Fitting an antibody to a bacterial YlxR domain

An arginine on a helix, with leucine and isoleucine side chains nearby, marks this site on a bacterial YlxR domain-containing protein. The binder is an antibody Fv. Every structure and effect described here is computed, and none rests on a binding measurement.

Target sequence: MAQKLHQPIRMCVVCRERFAQVGLLRLQCRNGKLEPYGKEGRSFYMCRSCIEHKKTPGQLSRQCKSGATVELMNRLKEIIVNDG

Starting antibody: VH: QVQLLESGGKLVKPGGSLRLSCAASGFTFTIYGMIWIRQAPGKGLEWISYISASGKKKIYADSLMGRFTISRDNAKNSLYLQMNSLRTEDTAVYYCARVFSYQTVDGDFVHDVDHWGQGTLVTVSS VL: DIVMTQSPLSLPVTPGEPASISCRSSQSLLYSDGKTSLEWYLQKPGQSPQLLIYLASVRASGVPDRFSGSGSGTDFTLKISRVEAEDAGVYYCMQTRQLPFTFGGGTKVEIK

Backbone model:
């Protein structure tokens, strides 16, 4: 029986552990601002447990080429917290 | 080892009140929304309430709004359901479940429900 | 609210034969990123629901490969290639595309 179901494996940029892609946040940066991934351009992945990891602000700064770490973390929280 | 453990289910008389708890462990509670779901004996599953990760957004099934209140204490990794003015039709097993939500590029929120508790039985009977 | 309609309501199956369960949603469950927020659960007697399939087609950890999910948009199917006795129970679909989350009415699979 041929199994065609494929679960791509990706690495979390913060903890560098590997996970199924579907279980990761897929993010991008545009003009120094953190956003959910659209349909094109460079993306990166983060596992859910790393959202509050102490290294996450610095890693977001690296990915977005922006020193505004507080703003980047605020944007991350807005992406995952459905308060709206 | 994600764990959700409901408690507080018991026999209560119609018109009574009861508070259910859901203790969370093995994951970062503060990044997950939470839901309560119930199942009356011999019946299907019914979503009854949602609370966002911060606790700021609360949504109730239309038929239950006003009698039930969802809340959470993020410092204690706990979710609660306060049930007032109980009726016999509220007899059910009550489950908590966690919800991860994230925003898409067009502003919608994707929701992911991946873990349920074991349930706690509430019986409302004279 | 998104209405979820399951069929059949009851499905008797001889062990070793295939089974197929249908779920339809009143609105598309597709996101702009191509994901589809449809989950399948099995509830065995006296147990809580157990996740079988998420994102319409991805098997949850530990779920045997005889279970498969397919479909897109509004029409979804759960298939069991060869039913075993342990597969008996009530199967539910659930949409998580939008709040409130809603369930299909269930399909009772009986073996024998």
């Amino acid at each position: 029986m041929a199994q065609k179901l494929h679960q791509p494996i990706r690495m979390c940029v913060v903890c560098r552990e590997r996970f199924a892609q579907v279980g990761l946040l897929r993010l991008q940066c545009r003009n120094g601002k953190l956003e959910p991934y659209g349909k094109e351009g460079r993306s990166f992945y983060m596992c859910r447990s790393c959202i509050e990891h102490k290294k996450t602000p610095g890693q977001l700064s690296r990915q977005c080429k922006s020193g505004a770490t507080v703003e980047l973390m605020n944007r991350l929280k807005e992406i995952i917290v459905n308060d709206g | 080892q994600v764990q959700l453990l409901e408690s507080g289910g018991k026999l209560v008389k119609p018109g009574g009140s009861l508070r259910l708890s859901c203790a969370a462990s093995g994951f970062t509670f503060t990044i997950y929304g939470m839901i309560w779901i119930r199942q009356a004996p011999g019946k299907g599953l019914e979503w009854i309430s949602y609370i966002s990760a911060s606790g700021k957004k609360k949504i109730y099934a239309d038929s239950l709004m006003g009698r039930f209140t969802i809340s959470r204490d993020n410092a204690k990794n706990s979710l609660y359901l306060q049930m007032n003015s109980l009726r016999t039709e509220d007899t059910a097993v009550y489950y908590c479940a966690r919800v991860f939500s994230y925003q898409t590029v067009d502003g919608d929120f994707v929701h992911d429900v991946d873990h349920w508790g074991q349930g706690t039985l509430v019986t409302v009977s004279s | 609210d998104i209405v979820m309609t399951q069929s059949p309501l009851s499905l008797p199956v001889t062990p070793g034969e295939p089974a197929s369960i249908s779920c339809r949603s009143s609105q598309s469950l597709l996101y702009s990123d191509g994901k589809t927020s449809l989950e399948w659960y099995l509830q065995k007697p006296g147990q809580s629901p157990q996740l079988l399939i998420y994102l319409a087609s991805v098997r949850a950890s530990g779920v045997p490969d005889r279970f498969s999910g397919s479909g897109s948009g509004t029409d979804f199917t759960l298939k069991i290639s060869r039913v075993e006795a342990e597969d008996a129970g009530v199967y539910y679909c659930m949409q998580t595309r939008q709040l409130p989350f809603t369930f299909g009415g269930g399909t009772k699979v009986e073996i024998k």

Antibody residues are marked heavy or light and numbered sequentially along each chain; all other residues are the target's. At the start, heavy CDR-H3 reaches Leu25, Arg48, Ile51 and the stretch from Ile79 to Asn82. CDR-H1 lies by Glu52, CDR-H2 by Asp83, and the light chain by Gln7 and Val22. Each round mutates the template, the best design so far, and is judged against it.

What happens when heavy Phe100 goes to Leu, light Ser32 to Gly and light Leu55 to Trp? The result is a large predicted loss. Heavy Phe100 lay against Leu25, Arg48, Ile51 and Ile80, light Leu55 met Val22, and light Ser32 had no lasting contact. The mutant cannot be placed reliably on the target, so there are no new contacts to explain the loss.

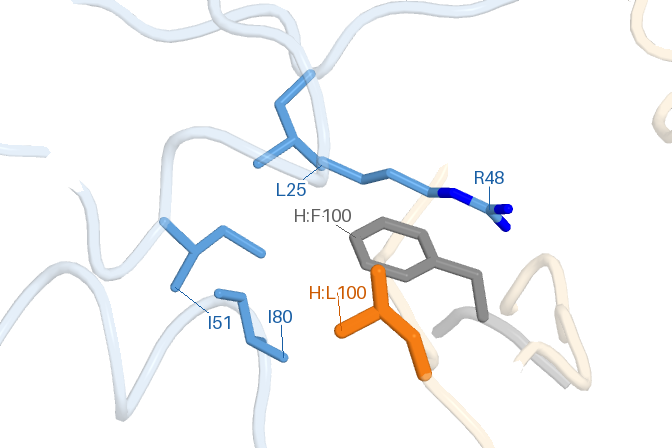
Heavy Phe100 to Leu near Leu25, Arg48, Ile51 and Ile80, with the old side chain gray, the new one orange and target residues blue. The close-ups each come from a single predicted structure, whose polar contacts are dashed; some don't hold up in repeat predictions, and the text doesn't count them.

How does the antibody fare with heavy Tyr102 to Phe, heavy Phe109 to Trp and light Lys35 to Arg? It is a better predicted binder and becomes the template. Heavy Phe102 keeps the contact with Leu25 while shedding a hydroxyl. The broader heavy Trp109 covers Ile79 and Ile80 as well as Val81 and Asn82. Where the lysine only grazed Val22, light Arg35 rests on it and hydrogen-bonds to the backbone of Val22 and Leu24. Any of these could contribute.

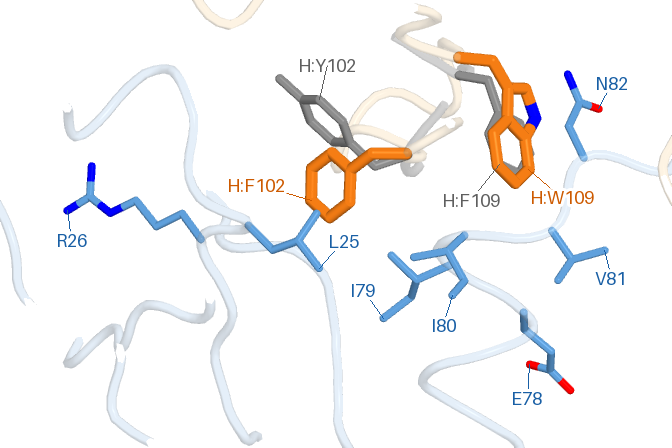
Heavy Phe109 to Trp and Tyr102 to Phe, with Leu25 and Ile79 through Asn82.

What follows from heavy Tyr32 to Arg, Phe102 to Leu and Asp114 to Tyr? Together they are expected to reduce affinity sharply. Heavy Arg32 turns a faint contact with Glu52 into a salt bridge, and heavy Leu102 still meets Leu25. Heavy Tyr114 gives up a marginal contact with Arg48. These contacts do not account for so large a drop, although losing a ring or a negative charge may matter.

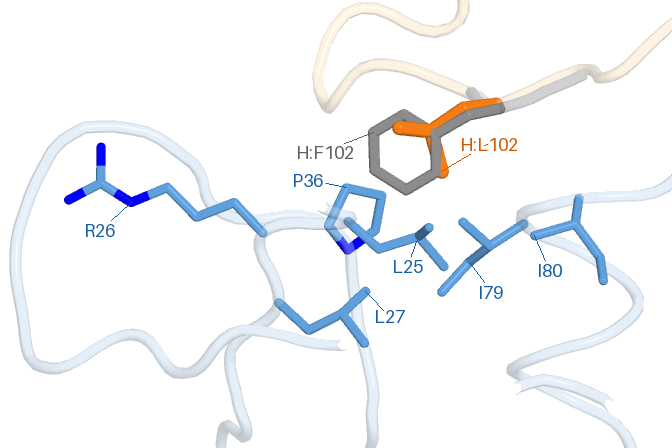
Heavy Phe102 to Leu beside Leu25, Pro36, Ile79 and Ile80.

What about heavy Ala53 to Thr, Trp109 to Asn and Asp114 to Tyr? The modelled interface deteriorates. Heavy Asn109 hydrogen-bonds to Asn82 but leaves Ile79, Ile80 and Val81, probably a poor exchange on such a nonpolar surface. Heavy Thr53 touches Val81 in place of a backbone hydrogen bond to Asp83, and heavy position 114 stays at the fringe of Arg48.

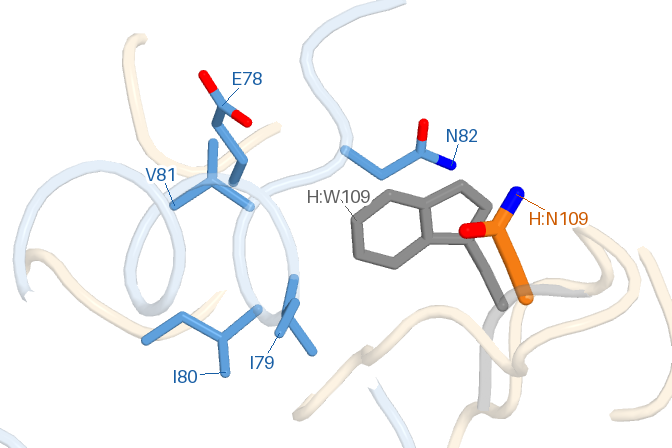
Heavy Trp109 to Asn beside Ile79, Ile80, Val81 and Asn82.

Where do heavy Val105 to Ala and Asp112 to Asn lead? Predicted affinity is about unchanged, and the template stays. Heavy Ala105 only skims Tyr37 and Gly38, where the valine sat snugly. Heavy Asn112 replaces the salt bridge to Arg48 with a hydrogen bond. Unless the effects cancel, neither the valine's bulk nor that charge seems essential.

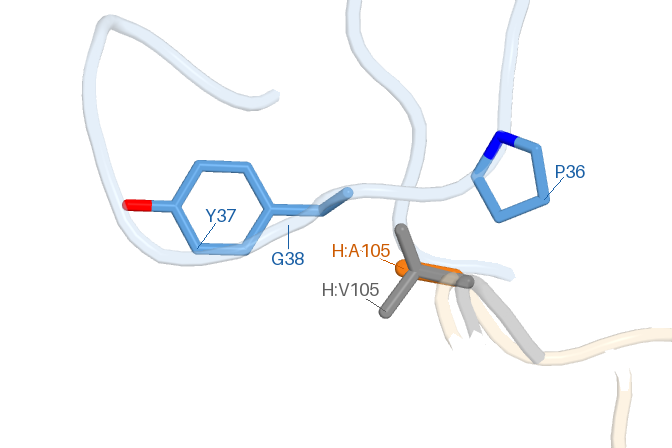
Heavy Val105 to Ala beside Pro36, Tyr37 and Gly38.

How do heavy Ala53 to Arg, Lys57 to Arg and Thr104 to Asp work out? This is expected to be a much weaker binder. Heavy Arg53 meets Val81 but loses the backbone hydrogen bond to Asp83. Heavy Arg57 leans on Asp83, giving up the lysine's bond to the Gly84 backbone, and heavy Asp104 drifts from Pro36. Neither arginine makes a salt bridge, so their bulk may bring little in return.

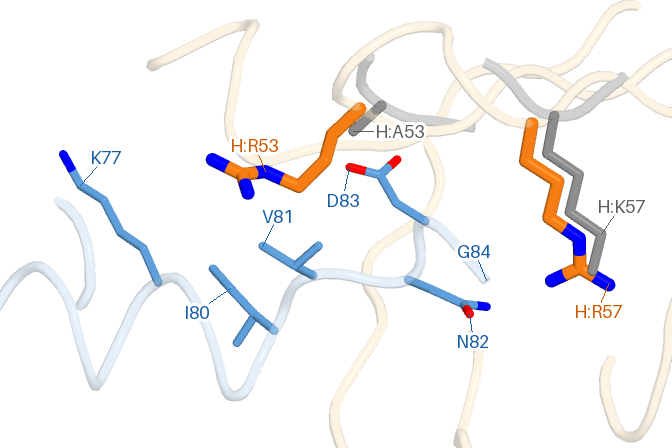
Heavy Ala53 to Arg and Lys57 to Arg, with Val81 through Gly84.

What if heavy Lys57 to Arg is combined with heavy Asp112 to Asn and light Leu55 to Val? The design is a poorer predicted binder. Heavy Arg57 bonds to Asn82 instead of Gly84, and heavy Asn112 again holds Arg48 without a salt bridge. Light Val55 settles against Val22, which the leucine now only brushed, while light Arg35 loses its packing there. Since heavy Asn112 was tolerated earlier, the other mutations are likelier causes.

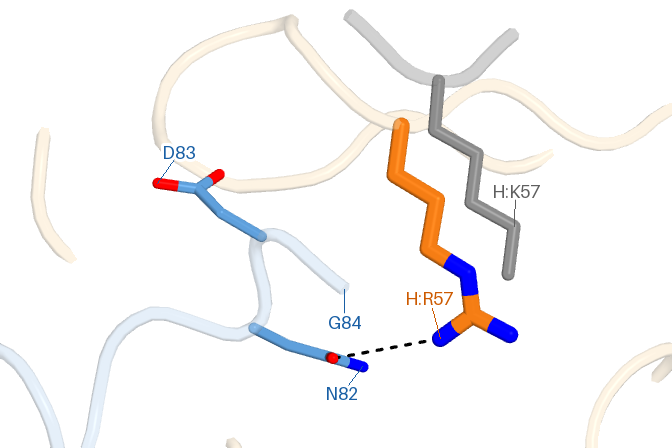
Heavy Lys57 to Arg beside Asn82, Asp83 and Gly84.

What is the effect of heavy Phe102 to Tyr, Trp109 to Tyr and Asp112 to Thr? The modelled interface deteriorates severely. Heavy Tyr102 adds contact with Ile79 and a bond to the Arg26 backbone. Heavy Tyr109 bonds to the backbone of Glu78 and Val81 but no longer covers Ile79 and Ile80, and heavy Thr112 keeps Arg48 without the charge pairing. Buried polar groups must give up water, so the new hydrogen bonds may not repay the lost packing.

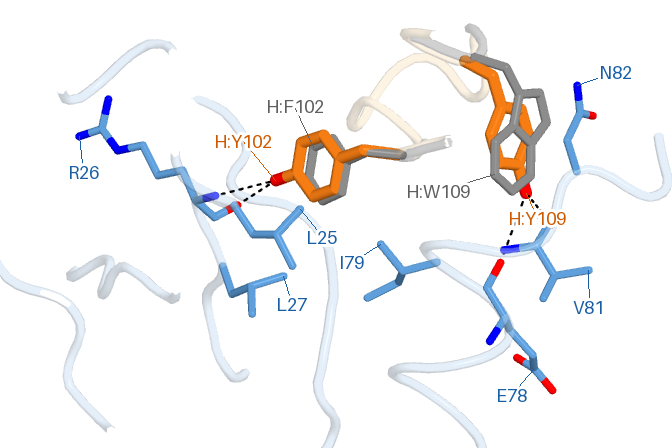
Heavy Trp109 to Tyr and Phe102 to Tyr, with Leu25, Arg26, Glu78, Ile79 and Val81.

What comes of heavy Ser54 to Lys, Gln103 to Tyr and Asp112 to Asn? A loss is predicted. Heavy Lys54 lies along Val81 and Asp83, keeping the backbone bond to Asp83 but not the serine's side-chain bond. Heavy Tyr103 preserves the packing and backbone pairing with Ile79, while heavy Asn112 forgoes the Arg48 salt bridge. Contacts with Tyr37, Asn82 and Val22 slip elsewhere, and no single cause stands out.

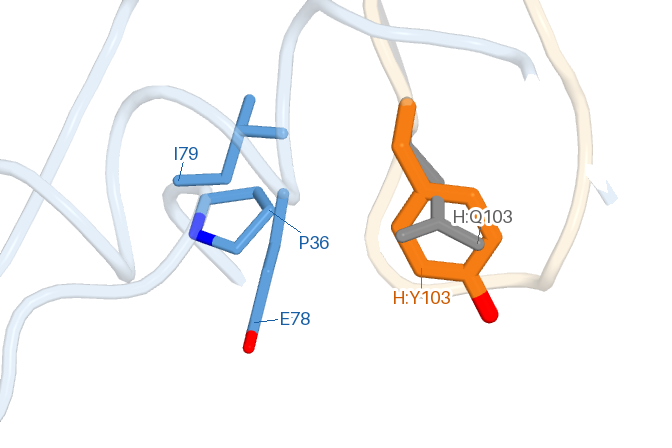
Heavy Gln103 to Tyr beside Pro36, Glu78 and Ile79.

How does the target receive heavy Phe27 to Tyr, Tyr50 to Asn and Phe100 to Asp? The set is expected to reduce affinity greatly. Heavy Asp100 forms a salt bridge with Arg48 but abandons Leu25 and Ile51. The other mutations remove only faint contacts, with Glu52 and Asn82 respectively. The likeliest reading is that a charge cannot replace a ring in this largely hydrophobic spot.

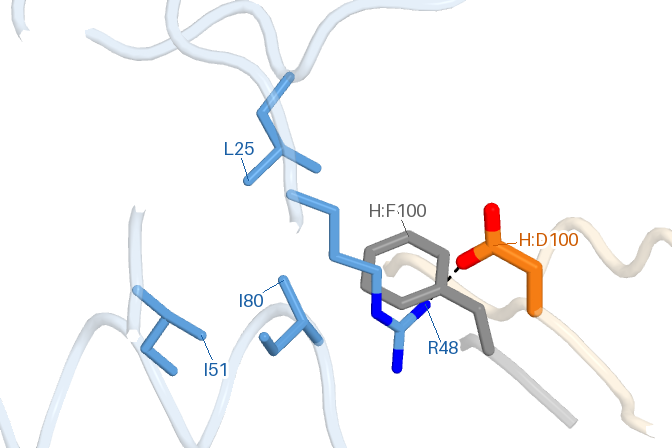
Heavy Phe100 to Asp among Leu25, Arg48, Ile51 and Ile80.

And heavy Phe27 to Tyr with heavy Phe100 to Met and light Ser57 to Gly? This antibody is expected to be a weaker binder. Heavy Met100 is nonpolar, yet it retains only Arg48, which suggests that shape matters too. Light Gly57 loses the serine's hydrogen bonds to Gln7, another possible cost. Heavy Tyr27 remains marginal to Glu52.

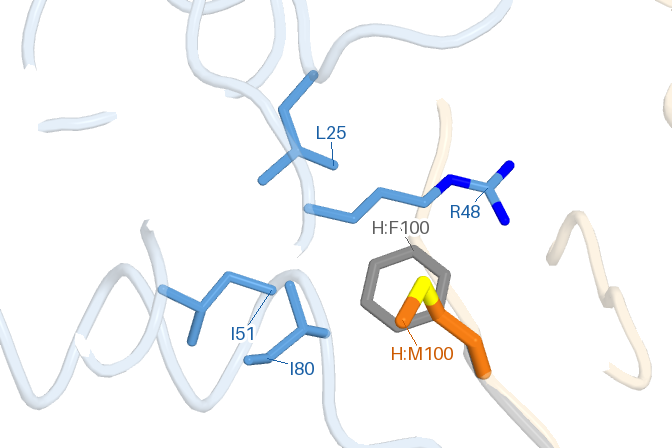
Heavy Phe100 to Met among Leu25, Arg48, Ile51 and Ile80.

What do heavy Ile31 to Leu and Val105 to Ala bring? They bring a predicted gain, and both enter the template. The isoleucine touched Val81, whereas heavy Leu31 nestles among Glu52, Lys77 and Ile80, and heavy Phe100 now reaches Ile80 too. Heavy Ala105 again eases away from Tyr37 and Gly38. Better seating of the leucine is a plausible explanation, though it is never tested alone.

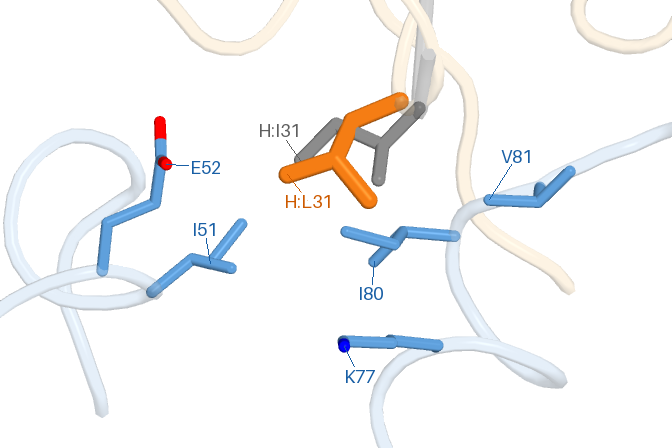
Heavy Ile31 to Leu near Glu52, Lys77, Ile80 and Val81.

How does heavy Phe102 to Leu go with heavy Asp112 to Glu? The pair makes a far poorer predicted binder. Heavy Leu102 still touches Leu25 and heavy Glu112 still pairs with Arg48, so the direct contacts explain little. Elsewhere, light Arg35 loses its bond to Val22. Heavy Leu102 has now appeared in two large losses, hinting that the flat ring matters, although the longer acid could also disturb the loop.

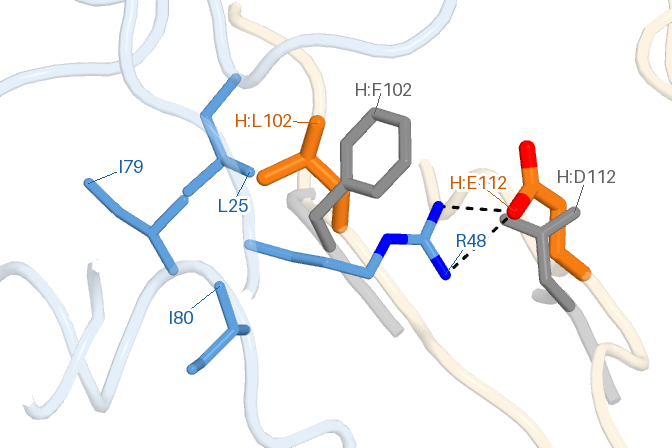
Heavy Phe102 to Leu and Asp112 to Glu, with Leu25, Arg48, Ile79 and Ile80.

What results from heavy Ser54 to Arg, Gln103 to Arg and Thr104 to Ile? The combination is expected to enhance affinity and is carried forward as the template. Heavy Arg103 keeps the hold on Ile79 and extends to Pro36, which heavy position 104 still only grazes. Heavy Arg54 trades the serine's side-chain bond for packing along Val81 and Asp83. Lysine did the same in a losing round, so that contact alone cannot explain the gain.

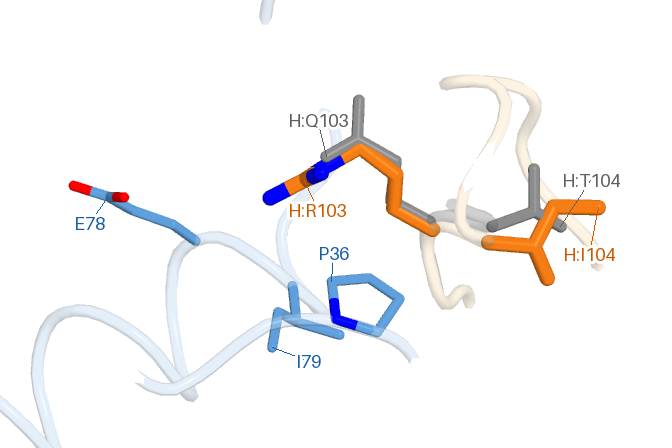
Heavy Gln103 to Arg and Thr104 to Ile, with Pro36, Glu78 and Ile79.

What changes with heavy Thr28 to Lys and Arg103 to Leu? Predicted binding holds level, and neither is kept. Heavy Leu103 reproduces the arginine's contacts with Pro36 and Ile79, suggesting that this position needs no charge. Heavy Lys28 engages Glu52 more closely than the threonine did, including through a backbone hydrogen bond, but nearby Lys77 may repel it.

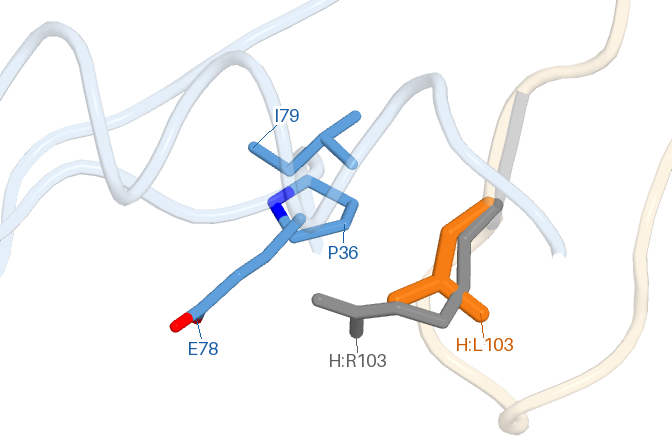
Heavy Arg103 to Leu beside Pro36, Glu78 and Ile79.

How about heavy Leu31 to Trp, light Leu55 to Met and light Ser57 to Ile? The modelled interface is about as good as before, so the template stands. Heavy Trp31 adds Ile51 and Val81 to the leucine's contacts, but heavy Phe100 loses Ile51 and Ile80, as if the rings compete for one surface. Light Met55 stays on Val22, and light Ile57 swaps a hydrogen bond to Gln7 for packing against Gln7 and Val22.

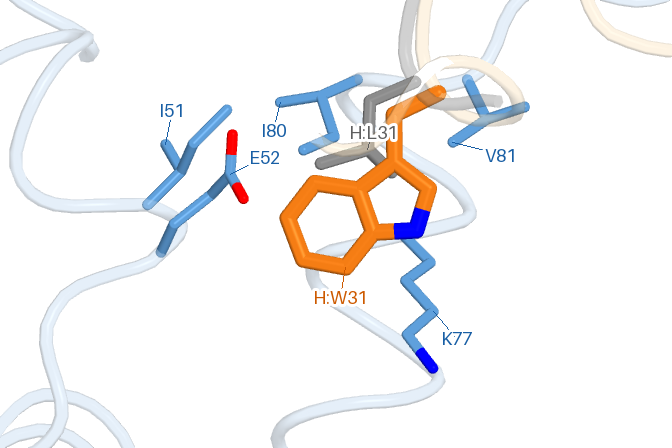
Heavy Leu31 to Trp among Ile51, Glu52, Lys77, Ile80 and Val81.

What do heavy Tyr50 to Leu, Ser52 to Trp and Ala53 to Asn do? No clear change in affinity is predicted, and the template is retained. Heavy Trp52 spreads over Asn82, Asp83 and Gly84, and heavy Asn53 touches Val81 and bonds to the Asn82 backbone. Both give up hydrogen bonds to Asp83, while heavy Leu50 loses a faint contact with Asn82. The loop seems to exchange one grip for a comparable one.

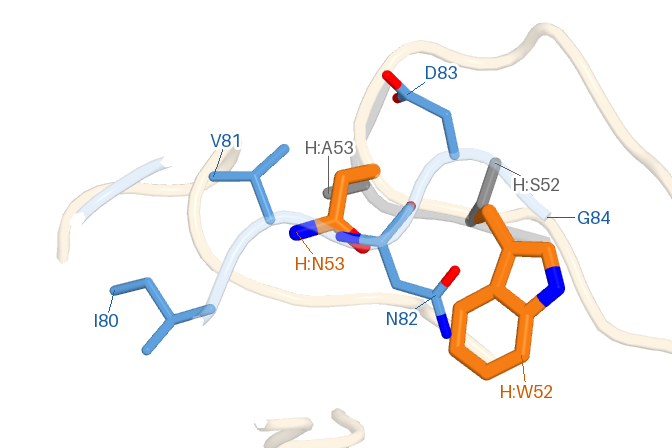
Heavy Ala53 to Asn and Ser52 to Trp, with Val81 through Gly84.

What is the outcome of heavy Thr30 to Val and Phe100 to Ile? The pair is expected to reduce affinity and is set aside. Heavy position 30 only skims Val81 either way. Heavy Ile100 keeps Arg48 but loses Leu25, Ile51 and Ile80, and heavy Leu31 also slips off Ile80. The short, branched side chain probably cannot span what the ring did.

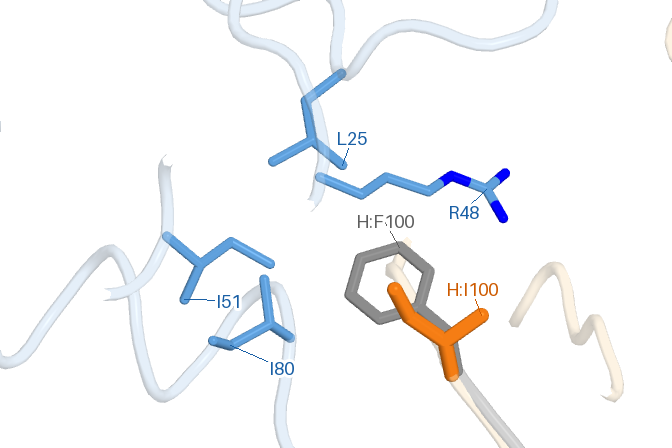
Heavy Phe100 to Ile among Leu25, Arg48, Ile51 and Ile80.

The best design overall is thus the template from round 14, a far better predicted binder than the start, with a confidently modelled interface. It carries heavy Leu31, Arg54, Phe102, Arg103, Ile104, Ala105 and Trp109, together with light Arg35.

Final antibody: VH: QVQLLESGGKLVKPGGSLRLSCAASGFTFTLYGMIWIRQAPGKGLEWISYISARGKKKIYADSLMGRFTISRDNAKNSLYLQMNSLRTEDTAVYYCARVFSFRIADGDWVHDVDHWGQGTLVTVSS VL: DIVMTQSPLSLPVTPGEPASISCRSSQSLLYSDGRTSLEWYLQKPGQSPQLLIYLASVRASGVPDRFSGSGSGTDFTLKISRVEAEDAGVYYCMQTRQLPFTFGGGTKVEIK

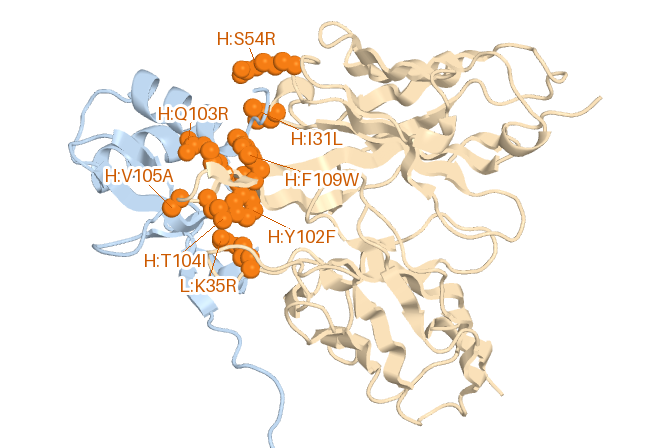
The final complex, with the target pale blue, the antibody pale orange and side chains that differ from the start as orange spheres.

The predictions favor an aromatic core in CDR-H3: heavy Phe100 across Leu25, Arg48, Ile51 and Ile80, heavy Phe102 on Leu25, and heavy Trp109 along Ile79 to Asn82. Every round that replaced one of these lost ground, though always with other mutations present. Around the core, they favor a hydrophobic heavy position 31 against Ile80, a heavy position 103 that reaches Pro36 while pairing backbones with Ile79, and light Arg35 bonding to the backbone of Val22 and Leu24.

The edges look more forgiving. Heavy Asp112 pairs with Arg48, though Asn can be tolerated, heavy position 105 can be small, and CDR-H2 can hold the target's tail by hydrogen bonds to Asp83 or by broader packing. The changes to avoid, on these predictions, are shrinking the core rings or trading their nonpolar contacts for new hydrogen bonds and salt bridges.